# A minibinder against an FTP domain-containing protein

A phenylalanine on one strand of the target, flanked by isoleucine and leucine, lies at the centre of this site, with an aspartate on a nearby strand and an arginine on a helix alongside. The target is an FTP domain-containing protein from an Acidobacteriota bacterium, and the design is an 88-residue minibinder. Every structure and outcome here is computed, and none rests on a measurement.

Target sequence: MLLLLAGISAKLLAQDQKSPNHEERAKAVNVVRLINTAELWYNKGTTTKNGEIDAHGRYASWDELNNSGVLKTVQSQLAMVKDLQVSAKPEVIQGYHLDLLVSADGKSYSVALHDTRDGDGLFSVFSDQNGIIFLGSPL

Starting binder: MEEKLKEIVKIAKENGLDVEIEVEENYVELEVTLIDDPEGPEAIVFIKKSALDELTDELLDKMFKSIVKRLRYGFNAKTPDLPPSLLQ

Co-folded model of the target and the binder:
């Protein structure tokens, strides 16, 4: 990929050099990526190397994702989320608050991960069942 | 793969979007911003490398129009359905 190898943007260089939040942003995005994948597998089912996950026909609450074991299954299959330390508590990763809302009919969900740490570099990550991830300032 | 990535950037620009691309082992990551608001919110899309050829111009245009709507209005409006298996 010549464009990627030859063209480091000034935006990327500035973030690499001076942004202490770059790795935290990537981690937060990957937590939402994990959740999106887990929700898809919970709802629609999937076949993994270790067996099948039966389709539930609806999206899951946070408690249901944890209790079903789907989060661990996704982590075993998706390298980018393998090492994420995810808690069953409201603070999904240290310093972030998770809002996961499933519609009453179970056919849609929204997920938000809010950075609650002290400091000016706060950000939030948003997504839904369409799998596109949005990143912006809180407030 | 190189031609599809150029096509992605071209269609994004036609919708008023700037795209930065990162290539992972099995995925391509798109970091998408509004050209007229580069310090504003971002959209991030992970596309399986194996699914790149399935992203027609029509699907890409639909995806980018949905992204523009979300970046400009900043709320939980549903996007048009894309096959999530292509993105997950």

In the starting model, the binder's third strand pairs with the target strand that carries this phenylalanine, F134, through backbone hydrogen bonds from binder E42 to target L135 and from binder I44 to target I133. The binder's third helix lies over target I132 and F134 and reaches D128. Each mutant is made from the running best and compared with it, and an edit is carried forward only if it improves the ranking.

## The paired strand and surrounding loops

The first mutant is I44M, in the binder's third strand. Besides its backbone bond to target I133, I44 rests its side chain against target V29 and L135. The mutant ranks better and becomes the running best. M44 keeps the same partners, while a salt bridge from binder E24 to target R33 disappears. The longer, unbranched side chain may fit this hydrophobic patch more easily, though the contacts alone do not explain the gain.

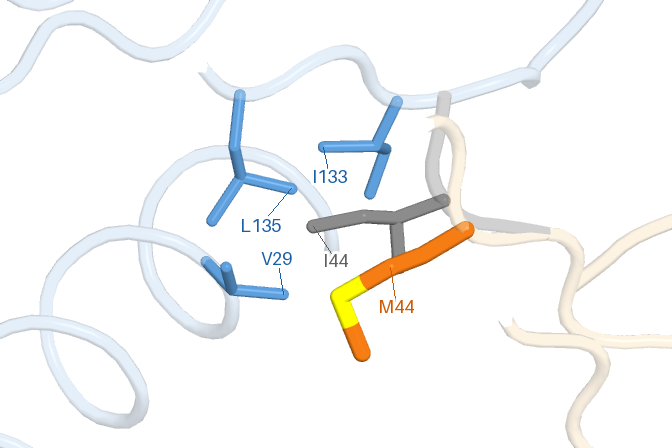
I44M beside target V29, I133 and L135, with the old side chain in gray, the new one in orange and target residues in blue. These views use one predicted model apiece and draw its polar contacts as dashes; only those that persist from model to model count as bonds in the text.

F75E changes a binder loop residue that, in the running best, lies against target F126, F134, L135 and G136. The ranking hardly moves, and F75 stays. The glutamate finds no lasting partner, the binder repositions, and its I67 loses touch with target F134. A charge is a poor match for this nonpolar surface, so the contacts leave the lack of a penalty unexplained.

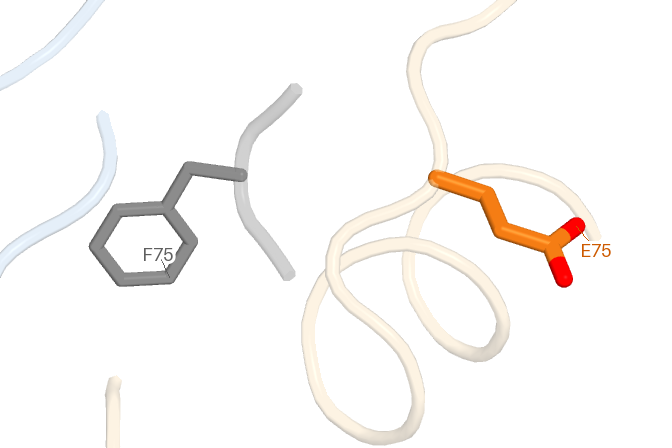
F75E, with the old binder overlaid on the new pose and no target residue near enough to draw.

E39D shortens an acidic binder loop residue that only grazes target K18. The predicted effect is neutral, so the edit is dropped. D39 has no stable contact with the target, and the position probably lies too far out for side-chain length to matter.

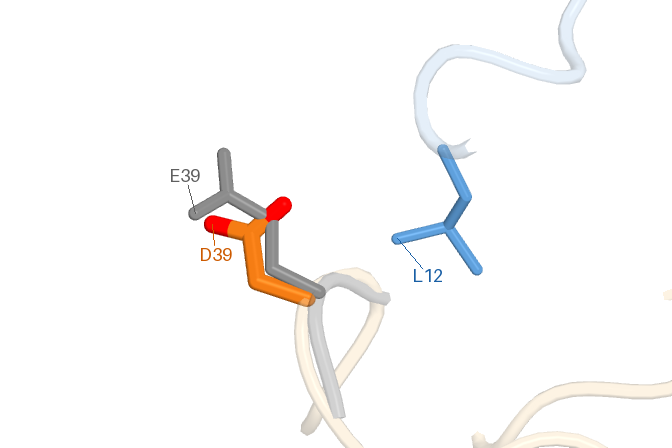
E39D near target L12, with the old binder overlaid on the new pose.

Back in the third strand, E42S replaces a glutamate that both leans on target L135 and bonds to its backbone. This mutant ranks level with the running best and is set aside. Serine gives up the packing but holds the hydrogen bond, which suggests that the main chain does the useful work here.

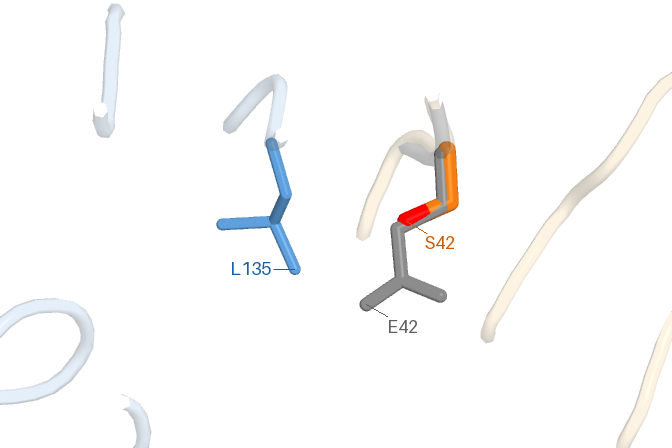
E42S beside target L135, with the old binder superposed on the new pose.

## Around target D128 and R33

R70Y sits in the binder's third helix, where the arginine forms a salt bridge with target D128 and lies against F134. The mutant underperforms in silico, and R70 is retained. In an altered pose, tyrosine still meets F134 and donates a hydrogen bond to D128. A neutral hydroxyl is probably an inadequate substitute for a positive charge next to this aspartate.

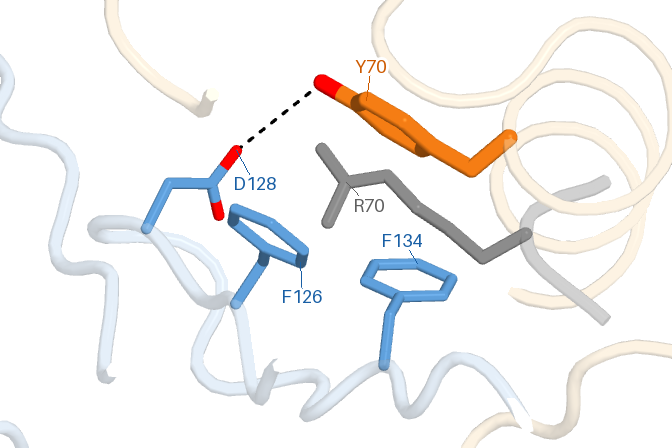
R70Y among target F126, D128 and F134.

F46H swaps one ring for another in the third strand, where F46 touches target V29, R33 and I133. The prediction barely separates the two designs, so phenylalanine stays. Histidine loses V29 and I133 but remains against R33 and hydrogen-bonds to it, and as the binder resettles, its R70 reaches target F126. The new interactions may offset the lost hydrophobic contact.

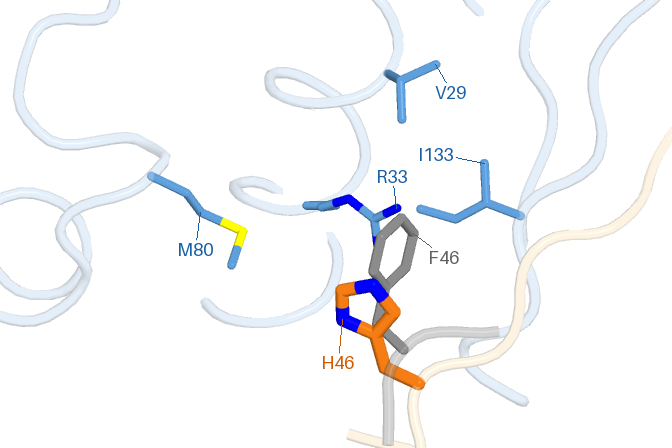
F46H with target V29, R33, M80 and I133.

## The binder's C-terminal tail

Q88Y alters the binder's terminal residue, which makes only glancing contact with target R33, T37, L78, M80 and G131. The rank is essentially unchanged, and the edit is not kept. Tyrosine settles against target M80, while binder F75 loses target G136. A chain end is often mobile, which may limit the value of a contact made there.

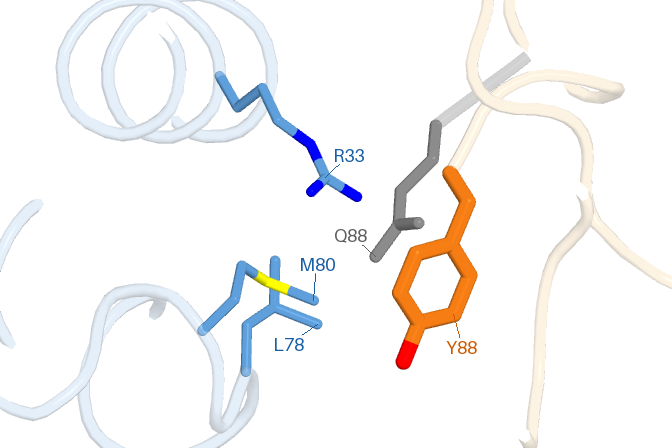
Q88Y near target R33, L78 and M80, with the old binder overlaid on the new pose.

One residue earlier, L87F replaces a leucine that rests on target G131. The mutant comes out ahead in the prediction, so the running best now carries I44M and L87F. The binder adjusts its position, and F87 lies against target N130. A broad, flat ring may cover this target loop better than leucine does, although the change of pose could also contribute.

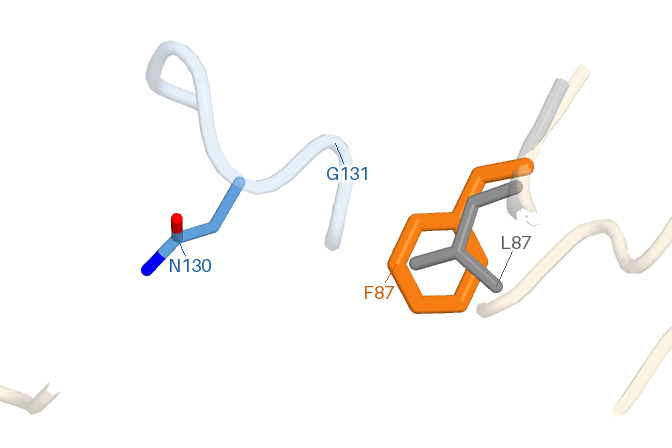
L87F beside target N130 and G131, with the old binder superposed on the new pose.

## Along the third strand

A43G removes the methyl group with which the binder's strand meets target F134. The predicted effect is negative, and alanine stays. Glycine only brushes target I133 and F134, and the binder sits differently. The likely cost is a gap beside the ring, perhaps compounded by extra flexibility between the residues that make the strand's hydrogen bonds to the target.

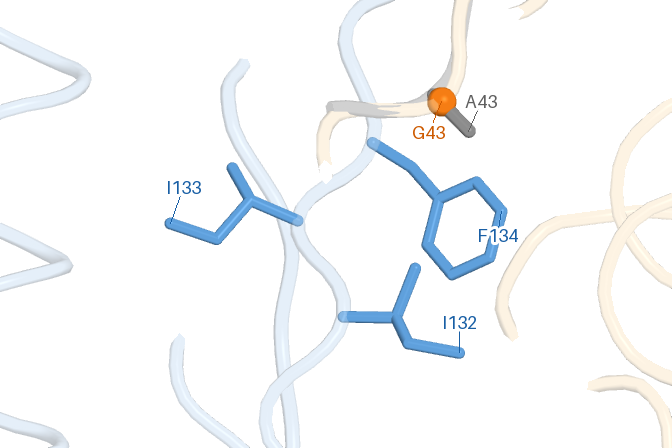
A43G opposite target I132, I133 and F134.

F46R puts a positive charge where the binder's phenyl ring contacts target V29, R33 and I133. It ranks lower than the running best and is discarded. R46 touches target R33 and M80, leaving V29 and I133 and bringing like charges together. In the rearranged complex, binder E29 forms a salt bridge with target R33 and binder R70 meets target F126, but binder Y27 and F87 lose target M80 and N130, respectively. Repulsion and lost hydrophobic contact probably outweigh the gains.

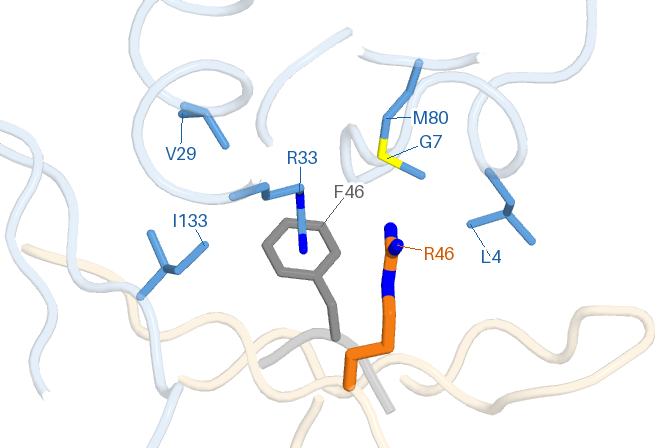
F46R with target L4, G7, V29, R33, M80 and I133.

E42Q neutralizes a binder residue whose steady contact in the current running best is its backbone bond to target L135. No real difference in rank follows, and E42 remains. Glutamine preserves the bond and adds packing against L135 as the pose changes. As with serine, the side chain seems to count for little.

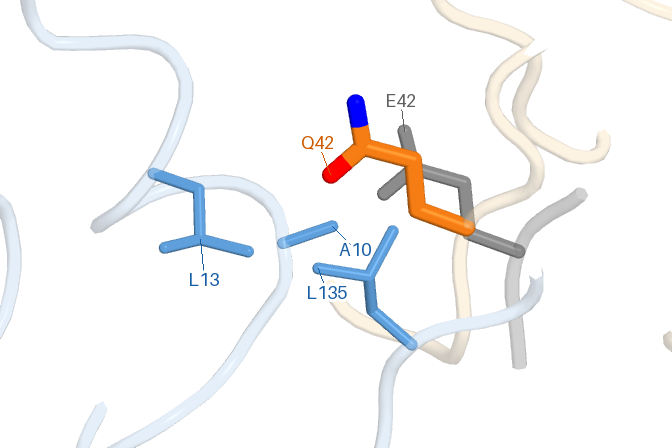
E42Q near target A10, L13 and L135.

## The tail and the third helix

P84A replaces a proline in the binder's tail that sits against L40, on a target helix. The mutant roughly ties with the running best and is not adopted. The binder moves so that A84 meets target N130, while binder F87 loses that same partner. The tail may simply be trading one arrangement for another of similar value.

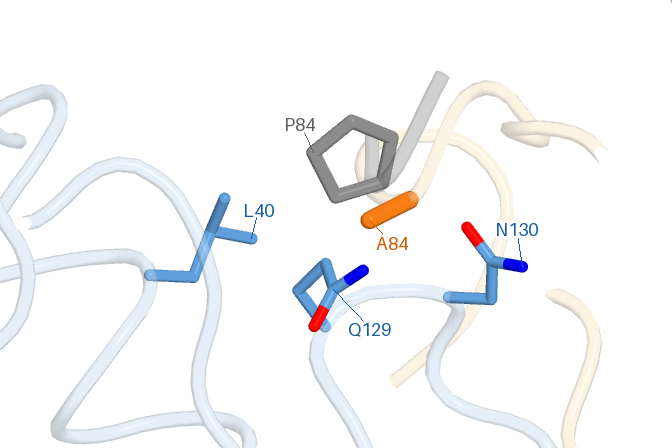
P84A with target L40, Q129 and N130.

R70Y comes up again, now in the design containing F87, where the arginine still pairs with target D128 and touches F134. This mutant ranks worse and is dropped. Y70 keeps F134 but this time makes no hydrogen bond to D128. With the binder displaced, its E42 gains a salt bridge to target R25 and its Q88 a backbone hydrogen bond to target R33, while its F75 leaves target F134 and L135. Both tyrosine mutants lack the charge pair with D128, making that the likeliest common cause.

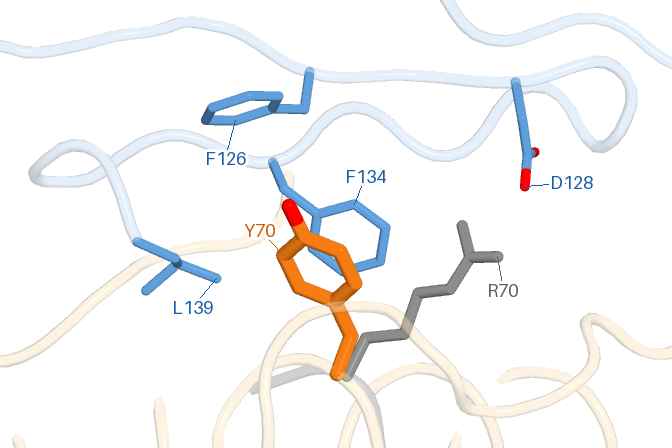
R70Y among target F126, D128, F134 and L139.

R70Q exchanges the same arginine, with its links to target D128 and F134, for a shorter, neutral amide. It comes out behind in the prediction, so R70 stays. Glutamine maintains contact with F134, and binder T79 gains a hydrogen bond to target N130 in the new pose, but the salt bridge is gone. Since a slim side chain also falls short, missing charge is a more plausible explanation at this position than bulk.

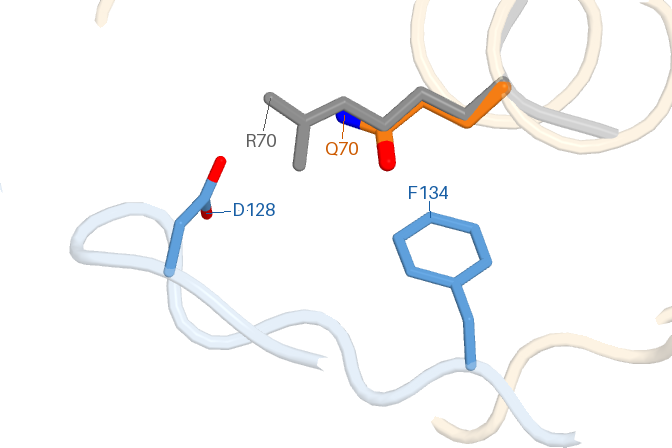
R70Q beside target D128 and F134, with the old binder overlaid on the new pose.

## Across the binder's sheet

E20N lies in the binder's first strand, where the glutamate has no persistent target partner. The ranking stays about where it was, and the edit is left behind. Asparagine likewise stays clear of the target despite a change in pose, as might be expected of a position outside the interface.

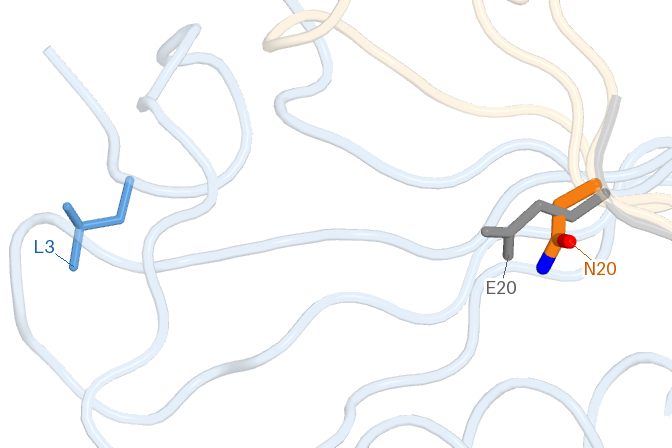
E20N with target L3.

F46Q places a flexible polar side chain where the binder's ring meets target V29, R33 and I133. In silico, the mutant underperforms the running best, which keeps F46. Glutamine only skims R33, and the binder shifts: its Y27, M44 and F87 lose target M80, V29 and N130, respectively, although its E29 gains a salt bridge to target R33. With histidine tolerated and both arginine and glutamine penalized, the position appears to favor a flat aromatic ring.

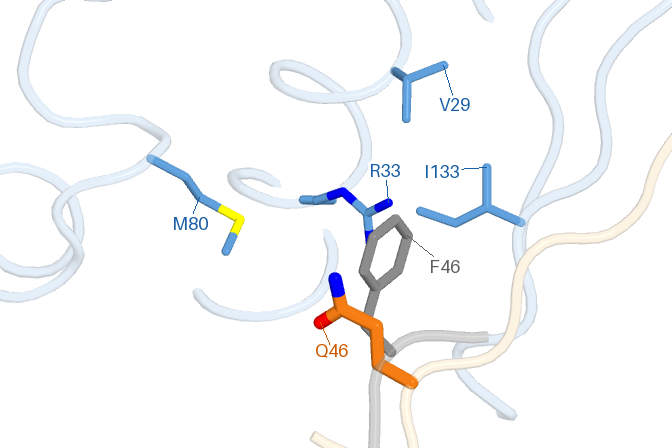
F46Q with target V29, R33, M80 and I133.

E24P introduces proline into a binder loop, at a residue with no lasting target contact in the running best. The predicted effect is negligible, and the edit is not carried forward. P24 does not engage the target either, while binder F87 slides from target N130 to G131 as the pose adjusts. The loop apparently accommodates a stiffer backbone without benefiting from it.

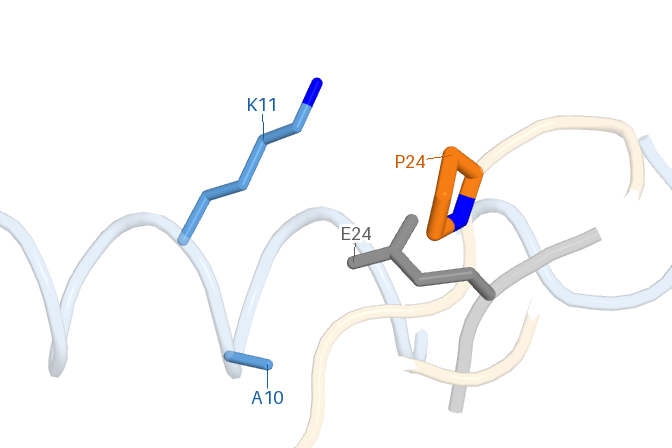
E24P near target A10 and K11.

E42K reverses the charge on the binder residue whose backbone bonds to target L135. It ranks on a par with the running best, and glutamate stays. The hydrogen bond survives a change in pose, just as it survives serine and glutamine, supporting the inference that this position contributes through its main chain.

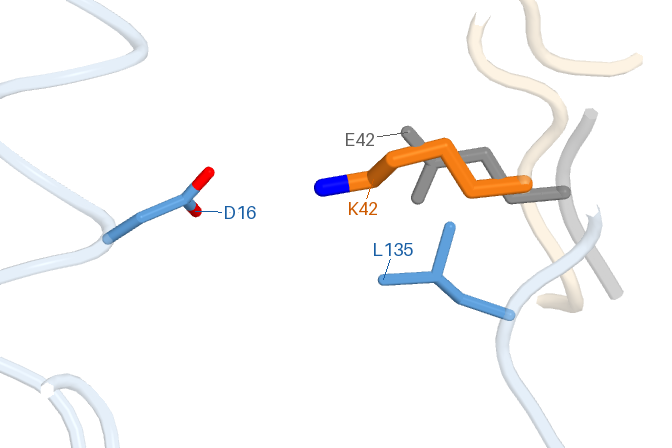
E42K with target D16 and L135.

## The whole interface

The overall best design carries I44M and L87F. It ranks far better than the starting binder, and its interface is predicted with confidence.

Final binder: MEEKLKEIVKIAKENGLDVEIEVEENYVELEVTLIDDPEGPEAMVFIKKSALDELTDELLDKMFKSIVKRLRYGFNAKTPDLPPSLFQ

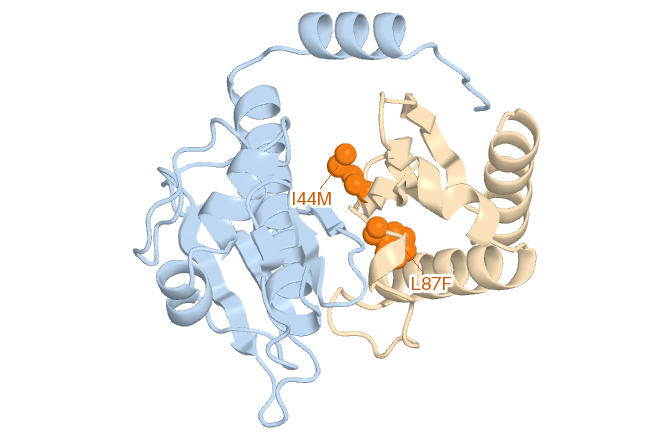
The final complex, with the target in pale blue, the binder in pale orange and the side chains changed by I44M and L87F as orange spheres.

The predictions favor a binder that pairs a strand with the backbone of target I133 and L135 and covers the nonpolar surface on either side. On one face, methionine is preferred to isoleucine at binder position 44, against target V29 and L135, and position 46 suits an aromatic ring beside target R33. On the other, binder A43, V45, I67 and L71 cover target I132 and F134, though of this group only A43 is tested by an edit.

Around that core, the models favor arginine at binder position 70 to pair with target D128, and phenylalanine over leucine at position 87, by the target's N130 loop. Binder position 42 accepts varied side chains, all of which keep its backbone bond. The edits tried at binder positions 20, 24, 39, 75, 84 and 88 make little difference, even though F75 looks well embedded in the interface. What the predictions advise against is glycine at binder position 43, arginine or glutamine in place of the ring at 46, and a neutral replacement for the arginine facing target D128.